# Editing a nanobody against a LysR-family regulator

The target is a LysR-family transcriptional regulator from Catenulispora acidiphila, possibly just one domain of it.

Target sequence: MEPLDLRLVWALLAVAEEQSITRAAARLYVSQQTLSAQIQRLERVLGVELLSRSPRGVTLTAAGRELVAYGSGLSTELDELVVRLRAVAAAEEGTMLPA

Starting nanobody, numbered sequentially along the chain: QVQLVESGGGLVQPGGSLRLSCAASGFTVGTYTMGWFRQDPGKEREFVAALSAFVGRAAYADSVKGRFTISRDNAKNTLYLQMNNPKPEDTAVYYCARSDLIGITRRPEDYDYWGQGTQVTVSS

This is the structural model for those sequences.
């Protein structure tokens, strides 16, 4: 099984946050075609549909909504981890450095 | 299975307040665009307010702006409509609805699941 690439998850999060494929693509500095391909790759890796298009606009499937909700929580946890790692590093430097 | 159950309707005096609740089951309220609509007998459903999926942007009909507030409580999986300073013209059956669109929509045809409604009556 191909590993899940978190950059693809972030692409889907951008669509949900911007409520627009066009604005999400602009935010990510890619074309709409590239963003759509990233989401299609994510769908292939996961074996489920996440996003669909219709004359009414773009929708998320139930699986897509679950992934967006999970991914938002994961993004927050990773931010907190970075803060913690920086604190650990700073404490180690302070302990090892002369006062 | 998806269910939406409105509650909190009733009689309210003009200038008072009332809070409607919409308990959702079978899905997570915060991950869908949710709306409130209202309907008088013999008329079409009228948009009142909507809250977008995820980010929770709110939109209101001009007739209720500044008086009504849409909100949700994800822990209780419930959508709310706070109705302040209601007027007699706000008298209607109020419906909660869910849309698959990720953004705000004011069109009833974009909402696929509906509650059974709760009556609000504003009297003198």
């Amino acid at each position: 099984m191909e590993p899940l690439d978190l950059r693809l998850v972030w692409a889907l999060l951008a669509v949900a946050e911007e409520q627009s494929i066009t604005r999400a693509a602009a935010r990510l500095y890619v074309s709409q075609q590239t963003l759509s391909a990233q989401i299609q790759r994510l769908e292939r890796v996961l074996g489920v549909e996440l996003l669909s298009r219709s004359p009414r606009g773009v929708t998320l499937t139930a699986a897509g909504r679950e992934l967006v909700a999970y991914g938002s929580g994961l993004s927050t946890e990773l931010d907190e981890l970075v803060v913690r790692l920086r604190a650990v590093a700073a404490a180690e430097e302070g302990t090892m450095l002369p006062a | 299975q998806v269910q939406l159950v409105e509650s909190g309707g009733g009689l309210v005096q003009p200038g008072g307040s009332l809070r409607l609740s919409c308990a959702a089951s079978g899905f997570t309220v915060g991950t869908y665009t949710m709306g409130w609509f209202r309907q008088d007998p013999g008329k079409e459903r009228e948009f009142v307010a909507a809250l977008s999926a995820f980010v929770g942007r709110a939109a209101y009909a001009d007739s209720v702006k500044g008086r009504f507030t849409i909100s949700r409580d994800n822990a209780k999986n419930t959508l709310y409509l706070q109705m302040n300073n209601p007027k007699p013209e706000d008298t209607a059956v109020y419906y909660c609805a869910r849309s698959d669109l990720i953004g705000i929509t004011r069109r009833p045809e974009d909402y696929d699941y509906w509650g059974q409604g709760t009556q609000v009556t504003v009297s003198s």

All structures and binding effects here are model predictions, and experiments might show otherwise.

## S99N

The binder's Ser99, in CDR3, only grazes the target's Arg56 and Arg65. What does asparagine do here?

The candidate ranks higher and becomes the incumbent, the design to beat. Asn99 merely brushes Arg56, so the benefit is probably indirect. The binder's Asp100 takes over from Asp110 as Arg56's salt-bridge partner, and Gly103's backbone replaces Ser52 in hydrogen bonding to the target's Gln19.

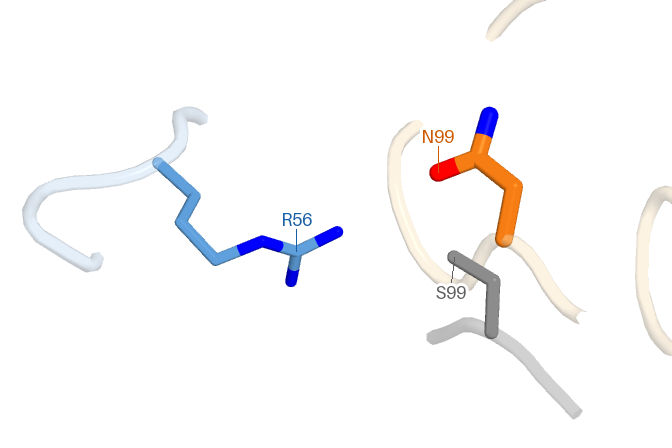
S99N beside Arg56, with the old side chain gray, the new one orange and target residues blue. These views use one predicted model apiece and draw its polar contacts as dashes; the description keeps to bonds found in a majority of the models.

## I102Y

In CDR3, Ile102 rests against the target's Gln19, Val58 and Thr59, pairing backbones with Val58. Is there room for tyrosine?

The modelled interaction gets much weaker, and no reliable pose emerges. The ring is probably too bulky for this site.

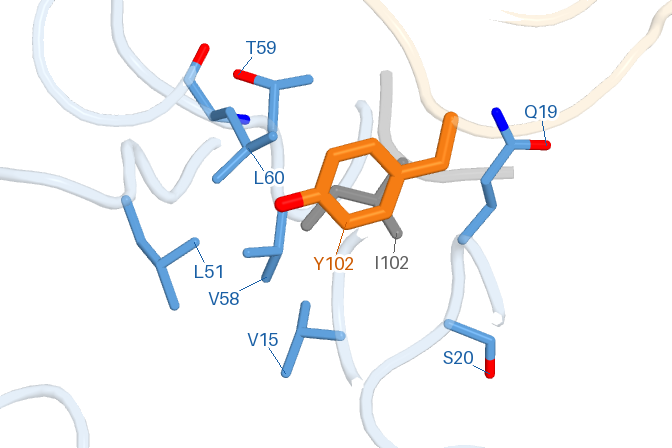
I102Y among the target's Gln19, Val58, Thr59 and Leu60.

## R57D

The binder's Arg57, in CDR2, hydrogen bonds to the backbone of the target's Glu17. What happens when its charge is reversed?

The ranking hardly moves, and the incumbent stays. Asp57 makes no lasting contact, while the binder's Leu101 picks up the target's Thr59. The lost bond appears dispensable.

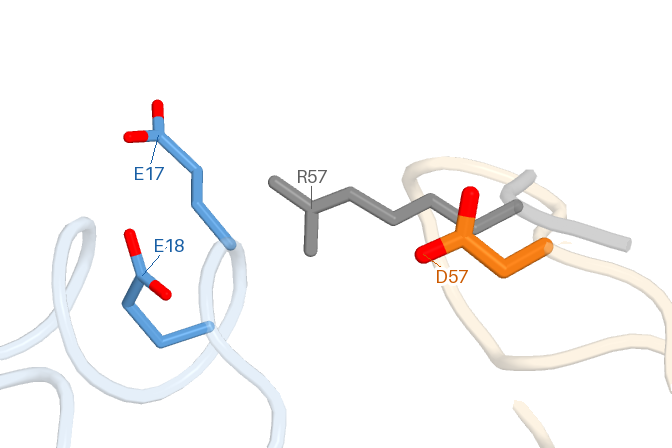
R57D near the target's Glu17 and Glu18.

## Y32D, A53T and D100L

Tyr32 in CDR1 lies against the target's Arg65, and Ala53 in CDR2 skims Ala16 and Gln19. Asp100 forms a salt bridge with Arg56, touches Thr59 and bonds to Arg65 through its backbone. How does replacing all three fare?

This candidate ranks far lower, with no dependable pose. Losing the ring or the salt bridge could explain it, but the edits cannot be separated.

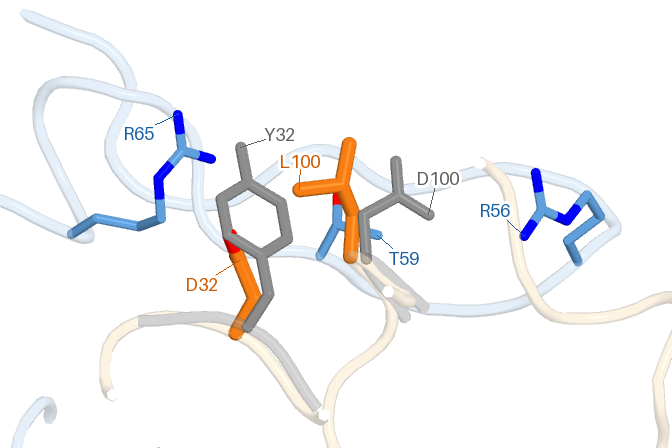
D100L and Y32D with the target's Arg56, Thr59 and Arg65.

## V55I

Val55 in CDR2 sits against the target's Glu17. Does one more carbon help?

The edit is expected to reduce affinity. Ile55 still touches Glu17, so the contacts leave the decline unexplained; extra hydrophobic bulk may suit this acidic neighbor poorly.

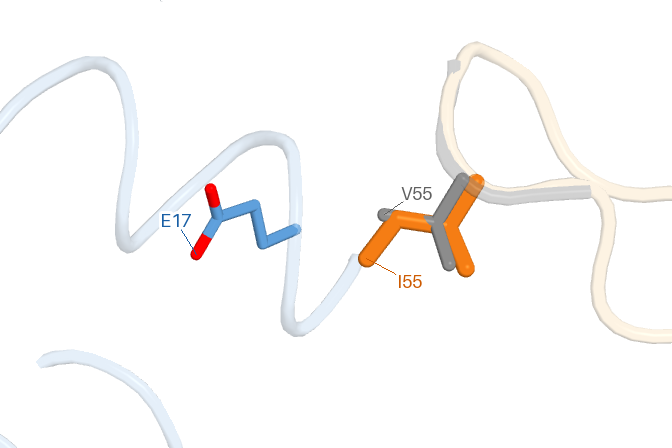
V55I next to the target's Glu17.

## L101E

Leu101 in CDR3 leans on the target's Arg56 and Gly57. Could glutamate make use of that positive charge?

The modelled interaction weakens, and the pose becomes uncertain. Leucine's nonpolar packing seems to be worth more than a possible charge pair.

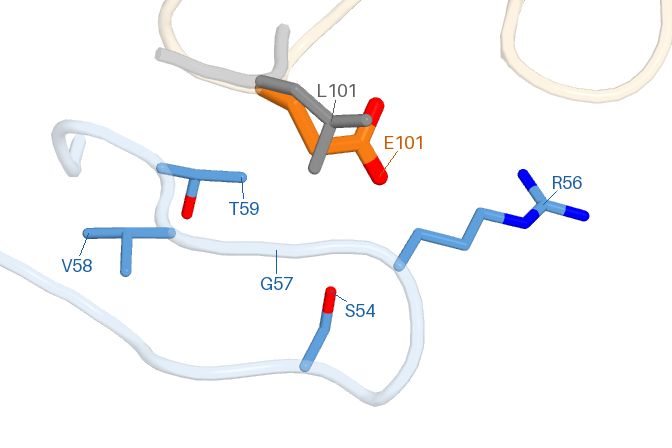
L101E alongside the target's Arg56, Gly57 and Val58.

## Y32T

Can small, polar threonine stand in for the binder's Tyr32 against the target's Arg65?

It ranks far lower, and the model cannot place the binder with confidence. Threonine probably lacks the reach and flat surface that a ring offers arginine.

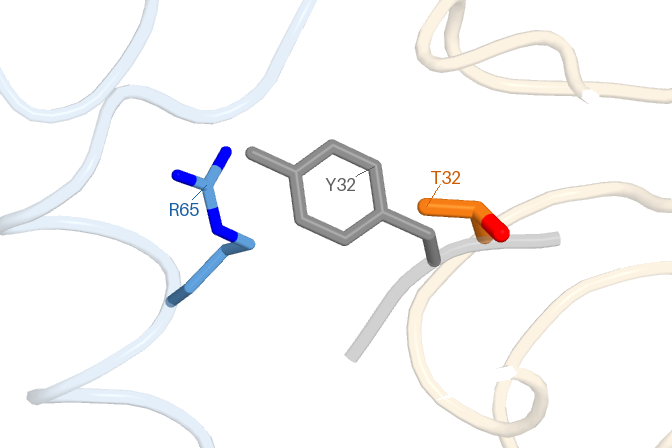
Y32T near the target's Arg65.

## Y32L

What about leucine, larger and more hydrophobic than threonine, where Tyr32 meets the target's Arg65?

Predicted affinity falls, though less steeply, and the pose is again unreliable. Hydrophobic bulk alone does not seem to replace an aromatic face.

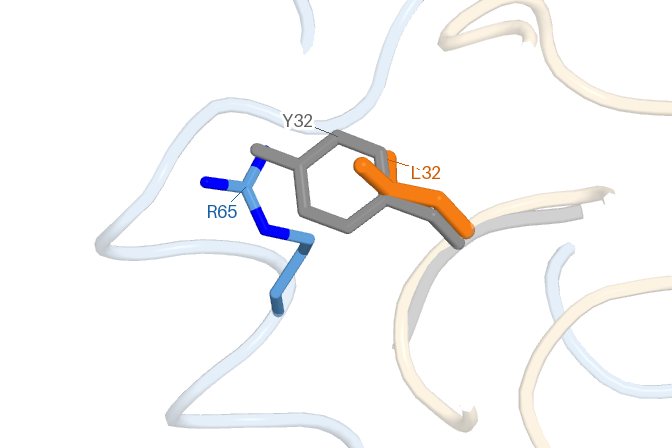
Y32L near the target's Arg65.

## Y32F, V55T and G103R

The binder's Tyr32 contacts Arg65, Val55 contacts Glu17, and Gly103 in CDR3 bonds through its backbone to Gln19. What do phenylalanine, threonine and arginine bring together?

The candidate ranks higher, and all three edits enter the incumbent. Phe32 and Thr55 keep their predecessors' partners, while Arg103 hydrogen bonds to the backbone of the target's Arg56. The binder's Ile104 now supplies the backbone bond to Gln19, and Ile102 regains a contact with Leu60. No single edit can be credited, but the hydroxyl at position 32 looks unnecessary.

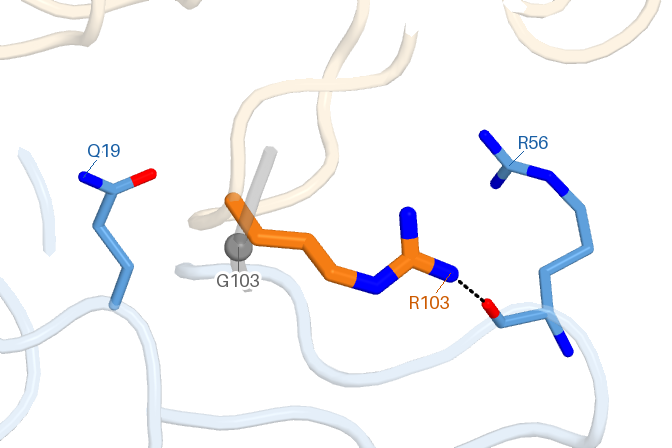
G103R with the target's Gln19 and Arg56.

## F32L, N99F and R103L

Phe32 lies on the target's Arg65, Asn99 brushes Arg56, and Arg103 bonds to Arg56's backbone. How do three nonpolar replacements perform?

The modelled interaction gets far weaker, without a convincing pose. Leucine at 32 already fared poorly alone, so the other two edits' share is unclear.

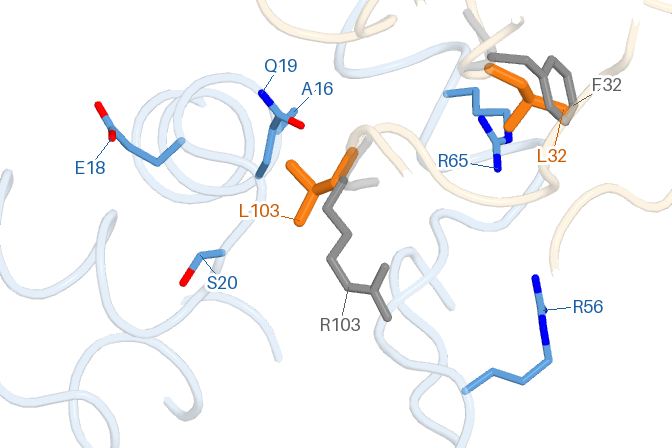
R103L and F32L laid onto the earlier design's pose, near the target's Gln19, Arg56 and Arg65.

## F54L

Phe54 in CDR2 nestles among the target's Ala16, Leu60, Arg65, Val68 and Ala69. Will leucine serve?

The edit is expected to reduce affinity sharply, and no trustworthy pose is found. Leucine probably underfills this largely hydrophobic pocket.

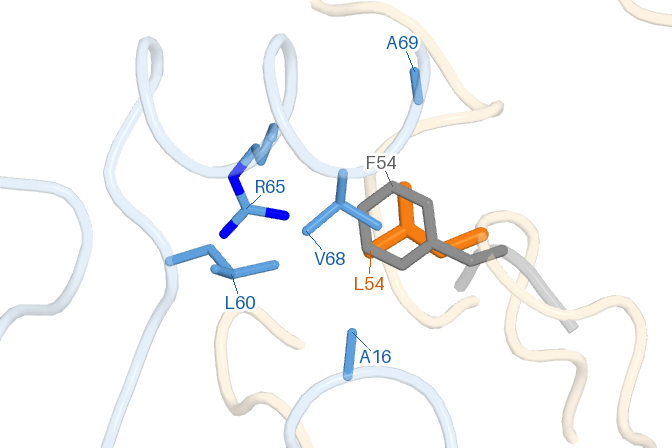
F54L amid the target's Ala16, Leu60, Arg65, Val68 and Ala69.

## F54W, R57T and I102M

Phe54 occupies that pocket, the binder's Arg57 bonds to Glu17's backbone, and Ile102 contacts the target's Gln19 and its Val58–Leu60 strand. What follows from changing all three?

The candidate ranks far lower, its placement uncertain. Since position 57 tolerated aspartate, suspicion falls on oversized tryptophan or flexible methionine, though neither is tested alone.

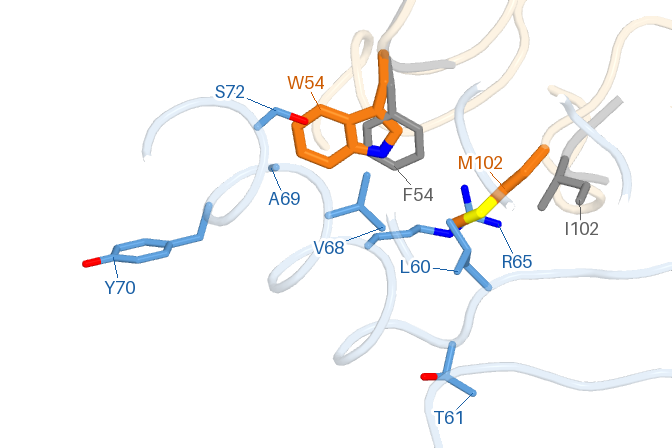
I102M and F54W laid onto the earlier design's pose, near the target's Leu60, Arg65, Val68 and Ala69.

## T33V

Thr33 in CDR1 has no steady contact with the target. Can swapping its hydroxyl for a methyl matter?

The modelled interaction gets much stronger, making this the new incumbent. Val33 also stays clear of the target, although the binder's Arg103 now rests against Gln19. The contacts hardly explain so large a gain; valine may steady the loops from within the nanobody.

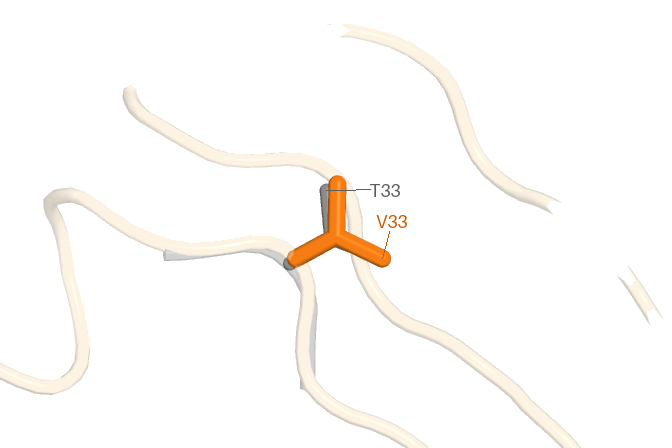
T33V, with no target residue close enough to draw.

## T31L, D100H and L101I

Thr31 in CDR1 touches the target's Arg65 and bonds to it through the backbone. Asp100 engages Arg56, Thr59 and Arg65, while Leu101 covers Arg56 and Gly57. How does this trio of edits rank?

It ranks far lower and yields no reliable pose. Histidine forfeits the salt bridge, a plausible cause, but either other edit could contribute.

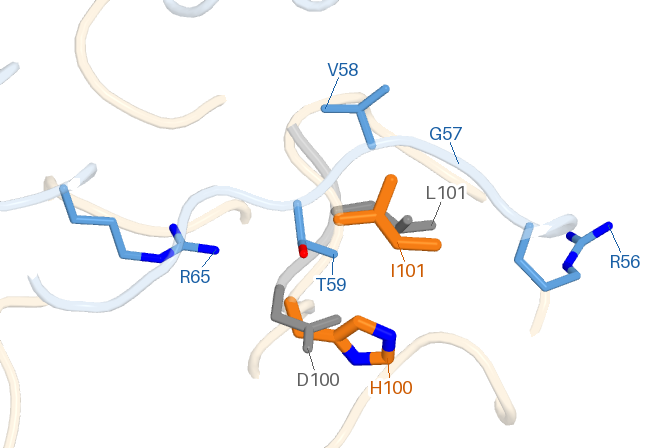
D100H and L101I with the target's Arg56, Gly57, Thr59 and Arg65.

## I104N

Ile104 in CDR3 hydrogen bonds to the target's Gln19 through its backbone. Does the side chain matter, then?

Predicted affinity drops steeply. Asn104 loses the bond and only grazes Gln19, suggesting that isoleucine helps hold the loop's backbone in position.

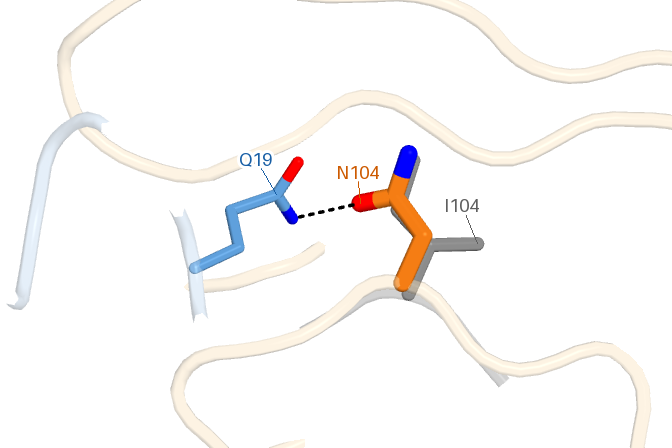
I104N beside the target's Gln19.

## F54Y

The binder's Phe54 now contacts Ala16, Leu60, Arg65 and Val68. What does an added hydroxyl do?

The candidate ranks lower. Tyr54 stays in the pocket, touches Ala69 and hydrogen bonds to Arg65's backbone, while the binder's Ser52 meets Gln19. The new bond may not repay the cost of burying a polar group.

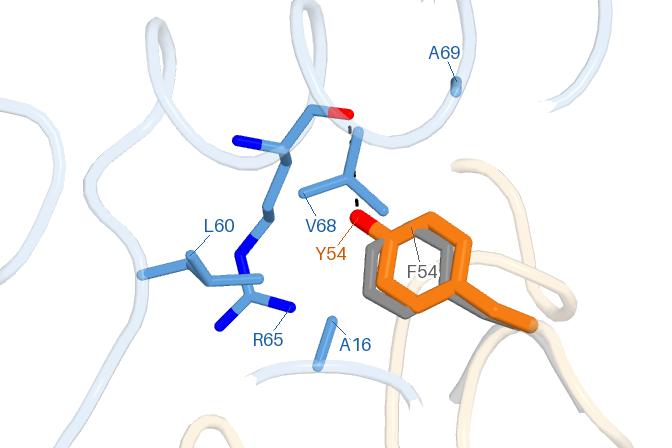
F54Y amid the target's Ala16, Leu60, Arg65, Val68 and Ala69.

## I102Y

Ile102 still pairs backbones with the target's Val58 and touches Gln19 and Thr59, now along with Leu60. Does tyrosine behave differently in the current incumbent?

Once again the modelled interaction is far weaker and the pose unresolved, reinforcing the inference that the ring does not fit.

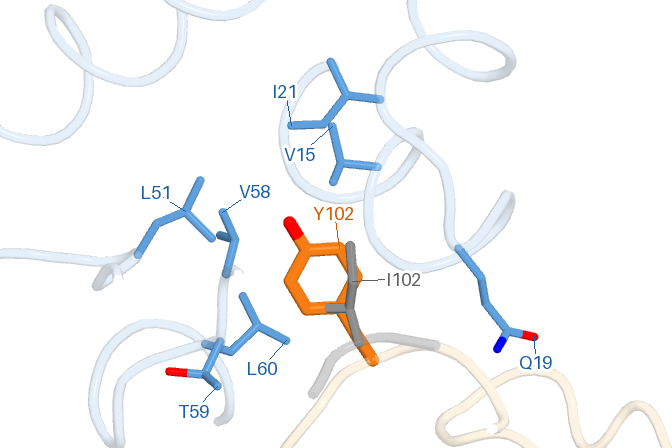
I102Y among the target's Val15, Gln19, Val58, Thr59 and Leu60.

## L101D

Leu101 remains against the target's Arg56 and Gly57. How does aspartate, shorter than glutamate, do there?

A large loss of affinity is expected, and the model settles on no clear pose. Both acids fare poorly, which points to a need for nonpolar packing.

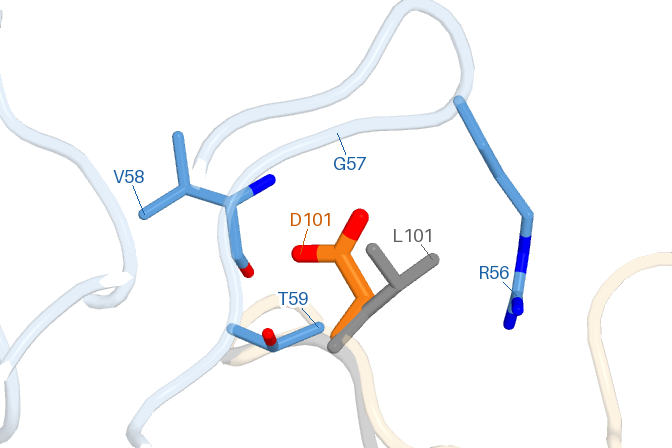
L101D alongside the target's Arg56, Gly57, Val58 and Thr59.

## What this target wants

The best design is the T33V candidate, carrying Y32F, T33V, V55T, S99N and G103R. It ranks far higher than the start, with a confidently predicted interface.

Final sequence: QVQLVESGGGLVQPGGSLRLSCAASGFTVGTFVMGWFRQDPGKEREFVAALSAFTGRAAYADSVKGRFTISRDNAKNTLYLQMNNPKPEDTAVYYCARNDLIRITRRPEDYDYWGQGTQVTVSS

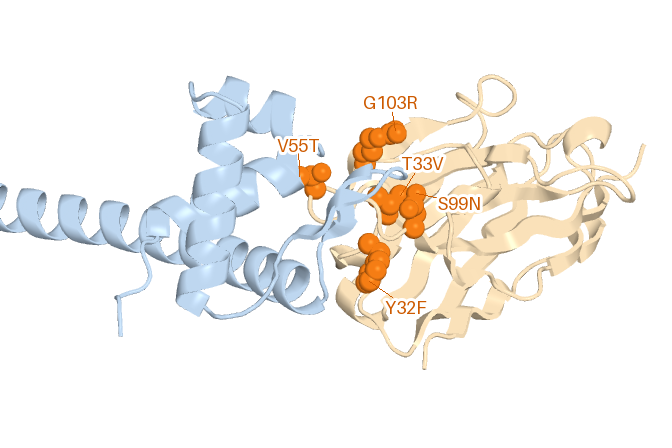
The whole final complex, with the target pale blue, the binder pale orange and side chains that differ from the start as orange spheres.

The predictions favor two aromatic anchors on the binder: phenylalanine at 54, in the pocket lined by the target's Ala16, Leu60, Arg65 and Val68, and phenylalanine or tyrosine at 32, against Arg65. In CDR3, they favor leucine at 101 over Arg56 and Gly57, isoleucine at 102 along the Val58–Leu60 strand, and isoleucine at 104, whose backbone reaches Gln19. Asp100's salt bridge with Arg56 looks worth keeping, although it was only removed alongside other edits.

Valine at 33 and asparagine at 99 are favored despite little or no direct contact. Thr55 and Arg103 have support only as part of a group, and position 57 appears tolerant. The predictions argue against nonaromatic residues at 32, leucine or tyrosine at 54, isoleucine at 55, acids at 101, tyrosine at 102 and asparagine at 104.